Nanobody edits against a plasmid maintenance system killer protein

An aspartate stands out in the binding site on this target, a plasmid maintenance system killer protein from the Terrabacteria group. Around it lie short helices and loops.

Target sequence: MRFKDRDIEAFWLDSSRFIPRRVPPELRRSLFRKLQMLDAAEASGSLNDLRVPPSNRLERLSGDRAGCYSIRVNRQWRLCFLWTKHGIEGVELVDYH

Starting nanobody: QVQLQESGGGLVQPGGSLRLSCIASGRTDRISLVGWFRQVPGKERTFVSGIFFVNGFTYYVNSVKGRFTISRDRAKNTVYLQMNSLKPEDTAVYYCAATISRSDPIYWGQGTQVTVSS

The two are predicted to dock like this:
Amino acid sequence: MRFKDRDIEAFWLDSSRFIPRRVPPELRRSLFRKLQMLDAAEASGSLNDLRVPPSNRLERLSGDRAGCYSIRVNRQWRLCFLWTKHGIEGVELVDYH
Amino acid sequence: QVQLQESGGGLVQPGGSLRLSCIASGRTDRISLVGWFRQVPGKERTFVSGIFFVNGFTYYVNSVKGRFTISRDRAKNTVYLQMNSLKPEDTAVYYCAATISRSDPIYWGQGTQVTVSS
């Protein structure tokens, strides 16, 4: 799984040492669990897995980022990514006020 | 194509335990994720727990974490939901669901009733 956001990548690689300042402390466990779901779906080769749980609200993004998908971390934050034949790429955490 | 059948529901007192089974048949070699859902009459079906087959990663809704355990018996093509410390709020019809790799629809079982009542 490849990242666009270096702070989210660092968090994924060592969540005990690195916590991005922009992520509220109460969201740490939820964010990490969602990253674990992305990692598992990549390993399965199955994007459809991310429809479970339905609260992920897996959706294809429109606009100038054709092929991008998102899942929700909560009502405000989403993980956006590309689903490619080489795996998940461009993982980023986006604030959707 | 996959067929799923739940079993193991029943009537139990608060604090009791049940183990639900989800037996898969058909093209089970491509099952990617199995999840448990539950539905109370008049409400939407809600997620309970899931297991990824590729690596065994499990996850749970907060209301059941520590009380419910999802597990898999690969040899029997069966996924279990061990439900401990049952509460009246756990009363529902429980469904299993499966995803198949490469964008197939989600497959659903027919459900098994769990009733927690004193």

Numbering is sequential along each chain, without an antibody scheme. All structures and binding effects here come from calculation, not experiment. Each variant is built on and compared with the working design, the best one so far, and all edits are in the nanobody.

F57->L in CDR2 has a strongly negative predicted effect. The phenylalanine rests against target Q36 and M37, while the leucine variant has no reliable pose. This patch may need a broad, flat ring.

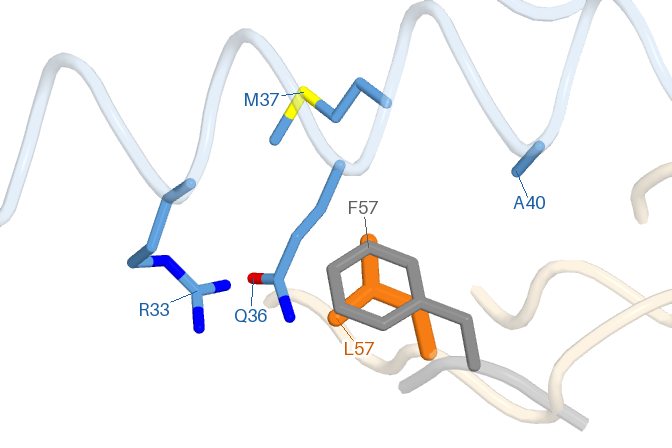
F57->L near target R33, Q36, M37 and A40, with the old side chain gray, the new one orange and target residues blue. Throughout, dashed lines are the polar contacts of just the one model drawn; the text counts only contacts that most of the models share.

For S32->L + Y59->I, the predicted effect is very negative. S32 in CDR1 hydrogen-bonds to target S44 and D49, the site's aspartate. Y59 in CDR2 covers target M37, V52 and P53 and bonds to the V52 backbone. Both hydroxyls disappear and the placement becomes uncertain, but neither edit can be singled out.

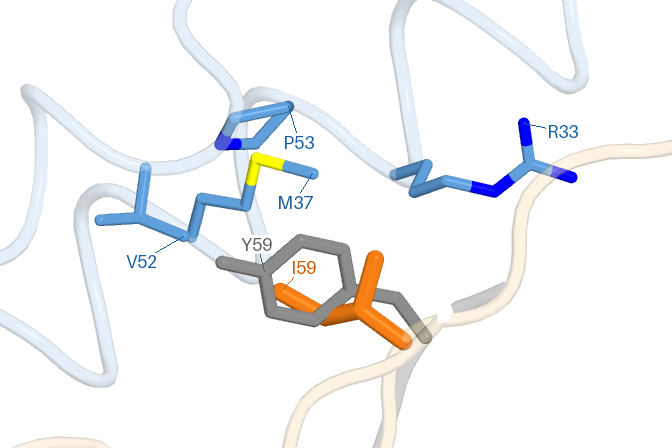
Y59->I, overlaid on the earlier pose, with target R33, M37, V52 and P53.

F52->Q + I100->T gives a negative predicted effect. In CDR2, F52 lies against target A40, A41 and D49. Glutamine keeps the A40 contact and hydrogen-bonds to its backbone and to D49, but neighboring V54 leaves target A43 and S44. Position 100 in CDR3 only grazes the target either way. The new bonds may not repay the lost packing.

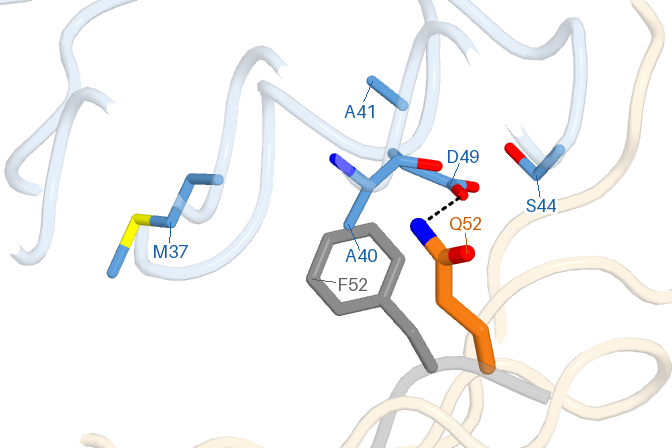
F52->Q with target M37, A40, A41, S44 and D49.

T99->S in CDR3 is strongly negative in the prediction. The threonine hydrogen-bonds to target D49, and although serine also has a hydroxyl, no dependable pose emerges. The missing methyl may help fill the interface or orient that hydroxyl.

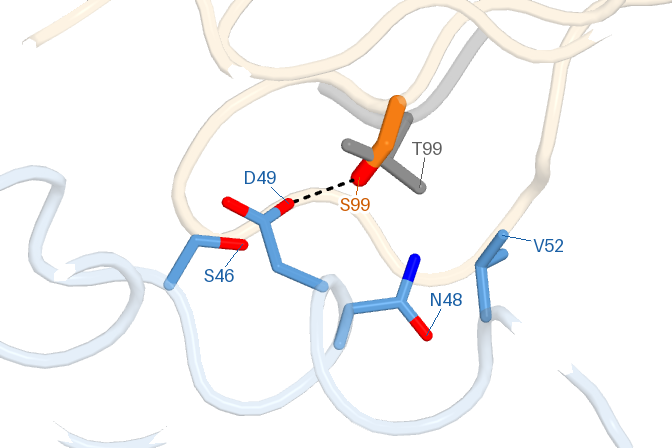
T99->S with target S46, N48, D49 and V52.

With L33->N in CDR1, the predicted effect is positive, and the edit joins the working design. Leucine simply leans on target D49 and V52. Asparagine stays against D49 and hydrogen-bonds to the backbone of both, probably satisfying polar groups that leucine only covers. Nanobody F47, F52 and V54 gain packing on target P54, M37 and A40 respectively, though S32 loses its bond to target S44.

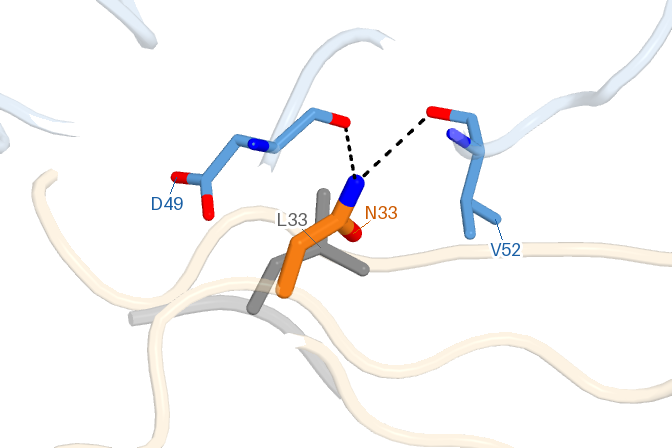
L33->N with target D49 and V52.

N33->D + T99->V has a large negative predicted effect and no trustworthy pose. Aspartate cannot donate hydrogen bonds as N33 does and brings a like charge toward target D49. Valine lacks the hydroxyl with which T99 binds that same residue. Either change could be responsible.

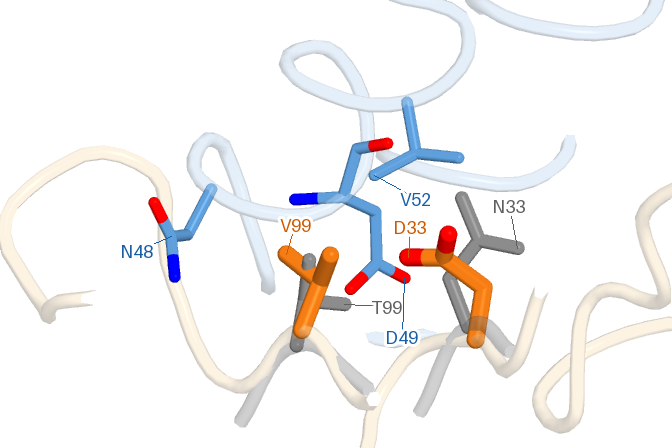
N33->D + T99->V, overlaid on the earlier pose, with target N48, D49 and V52.

The predicted effect of S32->P is sharply negative. The serine hydrogen-bonds to target D49, whereas the proline variant cannot be placed with confidence. Proline has no hydrogen-bond donor and may also distort CDR1 beside N33.

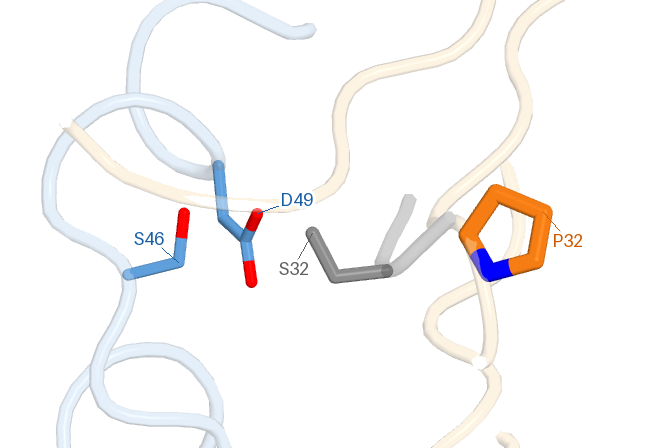
S32->P with target S46 and D49.

N55->D in CDR2 comes out strongly negative in the prediction, with the pose unresolved. N55 only brushes target A40, so lost contacts explain little. An added negative charge near target D39 is one possible cause.

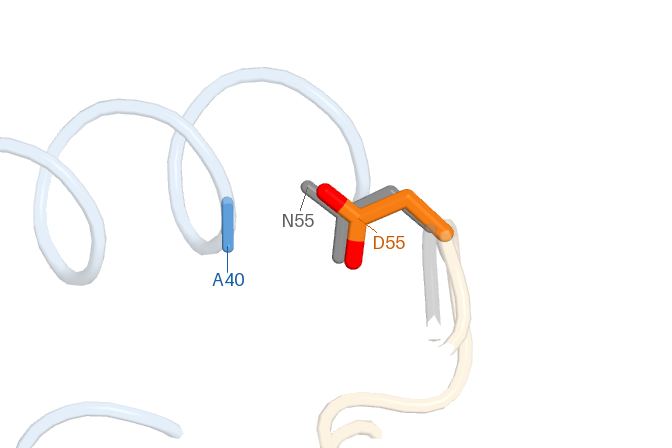
N55->D, overlaid on the earlier pose, with target A40.

For N33->Y + F57->A, the predicted effect is heavily negative, and no reliable pose is found. A bulky ring replaces the amide that bonds to the target's D49 and V52 backbone, while alanine removes the ring lying on target Q36 and M37. Their shares cannot be separated.

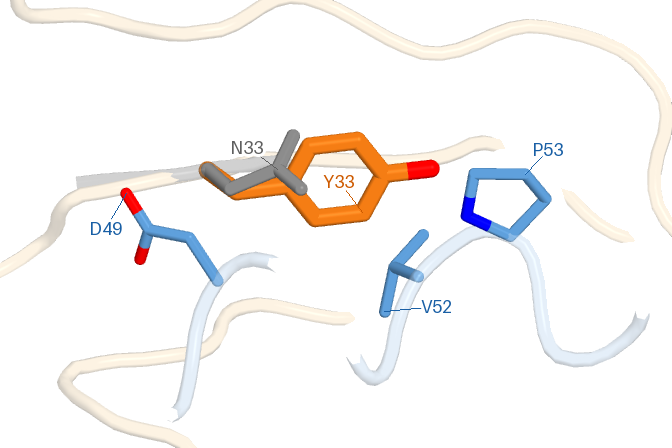
N33->Y, overlaid on the earlier pose, with target D49, V52 and P53.

Y59->W has a strongly negative predicted effect. Tryptophan keeps the tyrosine's contacts with target M37 and P53 and also reaches target R33 and K34. The wider contact does not explain the result, though the larger ring may fit less comfortably.

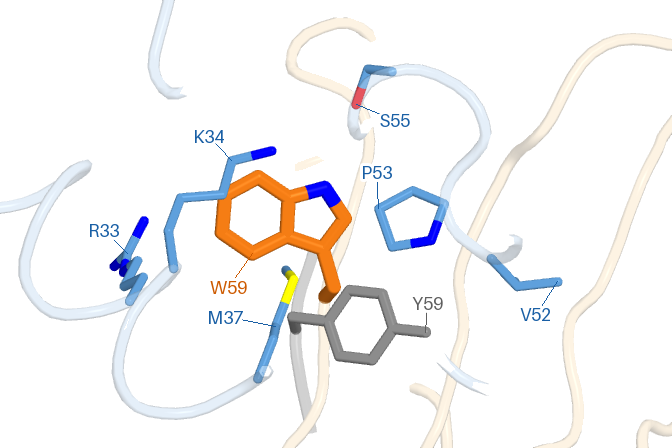
Y59->W with target R33, K34, M37, V52, P53 and S55.

With I106->Y in CDR3, the predicted effect is very negative. Isoleucine sits against target R51, and the tyrosine variant lacks a credible pose. A ring may be too large for this spot.

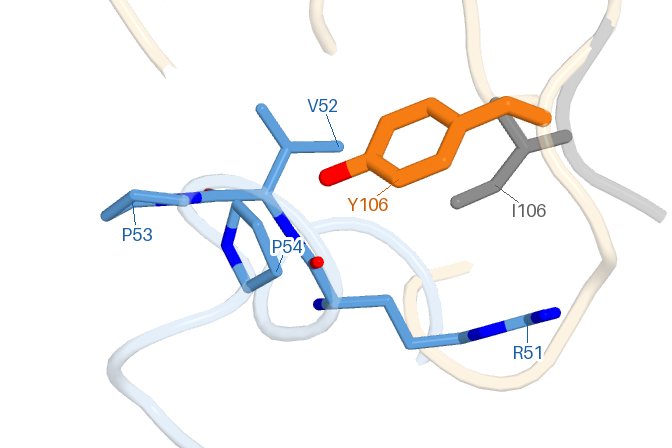
I106->Y, overlaid on the earlier pose, with target R51, V52, P53 and P54.

Y59->F + R102->H gives a large negative predicted effect. Phenylalanine keeps target M37 but trades P53 for R33, while position 102 in CDR3 remains peripheral. Nanobody K65 comes near the like charge of target R29, and the I100 backbone bond shifts from target N48 to S46. The tyrosine hydroxyl may help position the nanobody, but this pair does not isolate it.

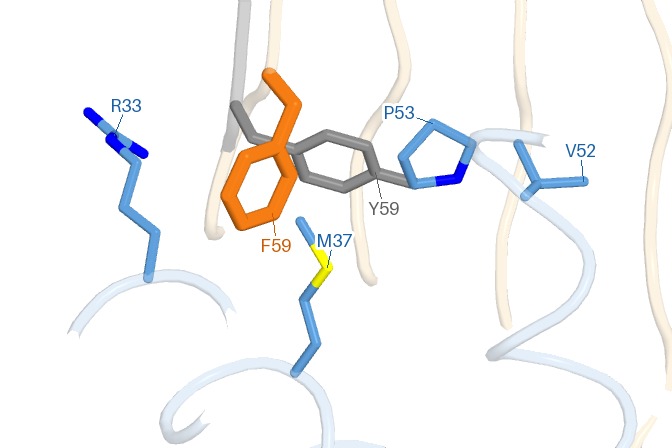
Y59->F with target R33, M37, V52 and P53.

The predicted effect of I106->F is strongly negative. The isoleucine's contact with target R51 again gives way to an uncertain pose. Since phenylalanine has no hydroxyl, ring size or shape is the likelier problem for both aromatics.

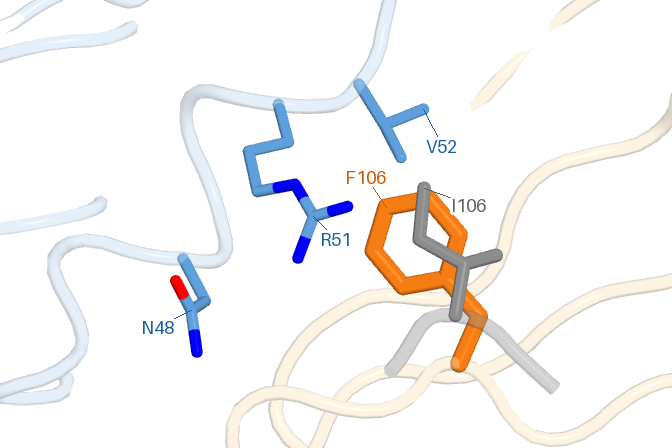
I106->F with target N48, R51 and V52.

I100->F is negative in the prediction. The I100 backbone hydrogen-bonds to target N48, whereas phenylalanine merely skims target S46. Nanobody V54 also loses contact with target S44, while S32 regains its bond there. The ring may shift CDR3 without finding a surface of its own.

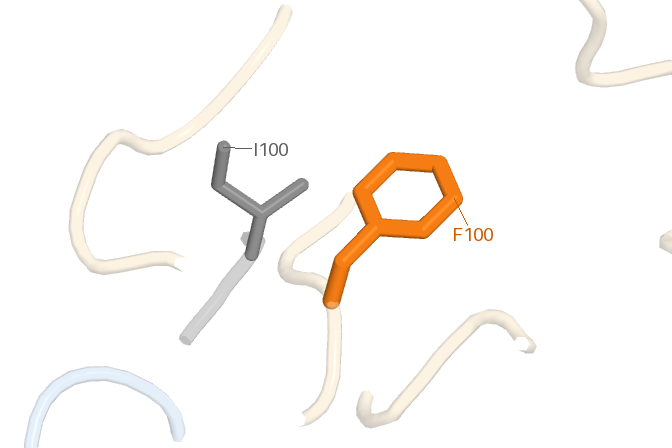
I100->F, with no target residue close enough to be drawn.

S101->R in CDR3 has a positive predicted effect and is carried forward. Serine grazes target S46, arginine grazes both S44 and S46, and the I100 backbone bond to target N48 disappears. These contacts do not account for the gain, though longer-range attraction to acidic target residues is conceivable.

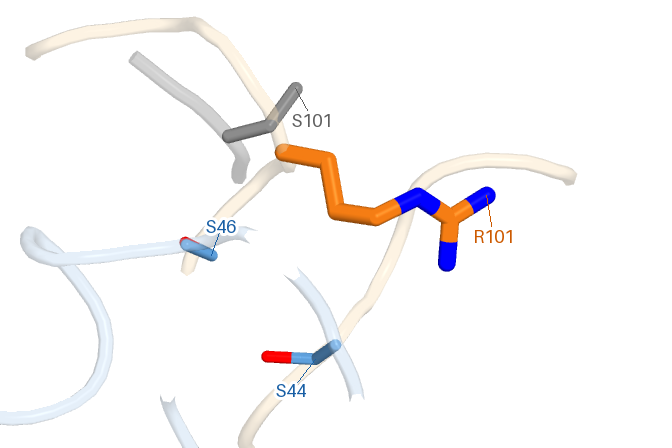
S101->R with target S44 and S46.

For N33->I + D104->S, the predicted effect is markedly negative, by a wide margin. Isoleucine touches target D49 and V52 but loses the asparagine's hydrogen bonds, and nanobody F37 and T99 each lose some packing. Position 104 in CDR3 keeps its backbone bonds to target N48 and R51. That points toward position 33, although removing the charge at 104 could also matter.

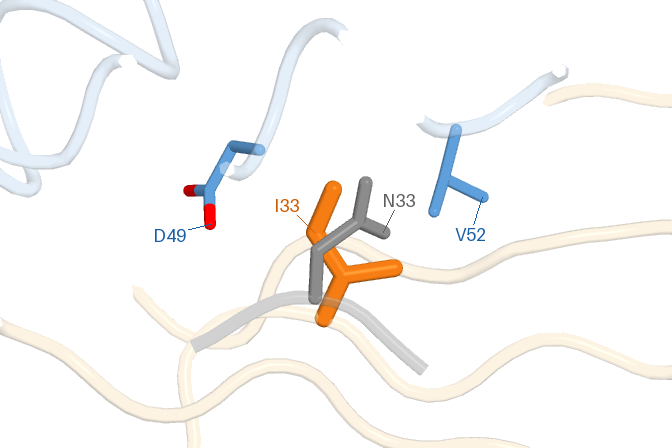
N33->I with target D49 and V52.

N55->E brings a strongly negative predicted effect and no dependable pose. N55 lightly touches target D39 and A40. Both acidic replacements fare badly despite their different lengths, which is consistent with repulsion from D39.

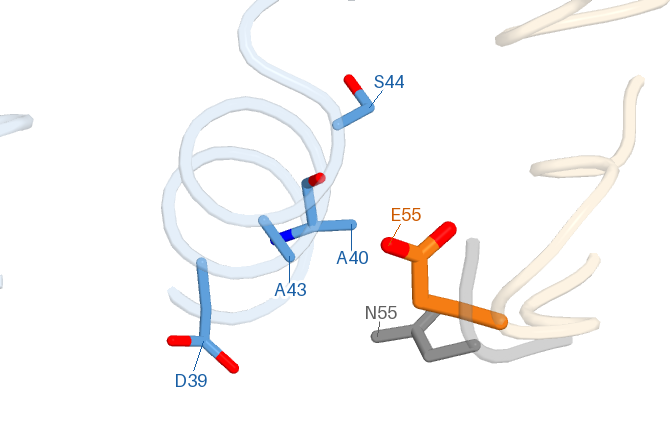
N55->E with target D39, A40, A43 and S44.

With R102->K + P105->S in CDR3, the predicted effect is positive, and both edits are kept. Neither residue at 102 holds a steady target contact. P105 only brushes target N48, while S105 forms a backbone hydrogen bond to it and nanobody D104 loses its own. Replacing proline frees a backbone NH and may relax the loop, but neither edit is tested alone.

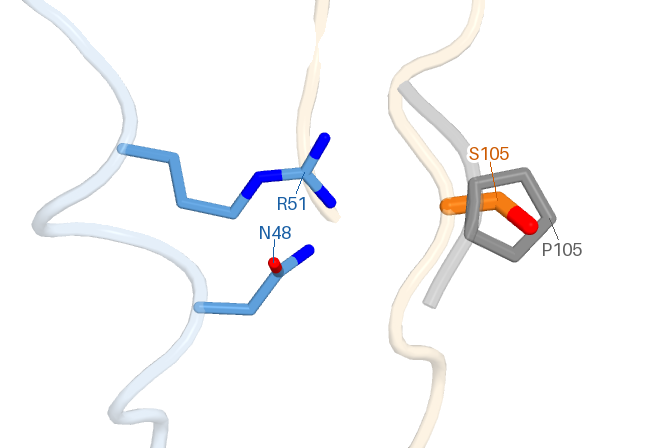
P105->S with target N48 and R51.

This variant is the best overall. It carries L33->N + S101->R + R102->K + P105->S, has a confidently modelled interface, and is predicted to be far better than the start.

Final nanobody: QVQLQESGGGLVQPGGSLRLSCIASGRTDRISNVGWFRQVPGKERTFVSGIFFVNGFTYYVNSVKGRFTISRDRAKNTVYLQMNSLKPEDTAVYYCAATIRKSDSIYWGQGTQVTVSS

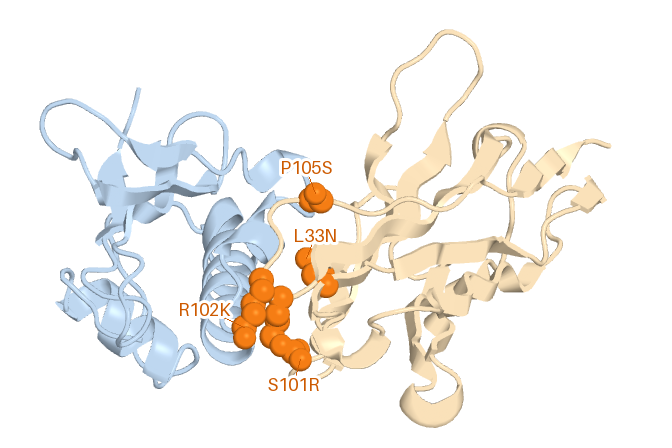
The whole final complex, with the target pale blue, the nanobody pale orange and side chains that differ from the start as orange spheres.

The predictions favor compact, neutral hydrogen-bond donors around target D49: S32 and T99 for the aspartate, and N33 for its backbone and that of target V52. Around this polar center they favor nonpolar cover. Nanobody F52, V54, F57 and Y59 lie along the target from R33 to S44, Y59 also reaches V52 and P53, and framework F37 and F47 cover V52 to P54. In CDR3, the backbone of residues 103 to 105 bonds to target N48 and R51, with the branched, aliphatic I106 against R51. Arginine is favored at 101 for reasons that remain unclear.

The predictions argue against acids at nanobody position 55, aromatic rings at 100 and 106, and proline at 32. Even the modest swaps F57->L, Y59->W and T99->S are strongly disfavored, so a close fit appears to matter more than general chemical similarity.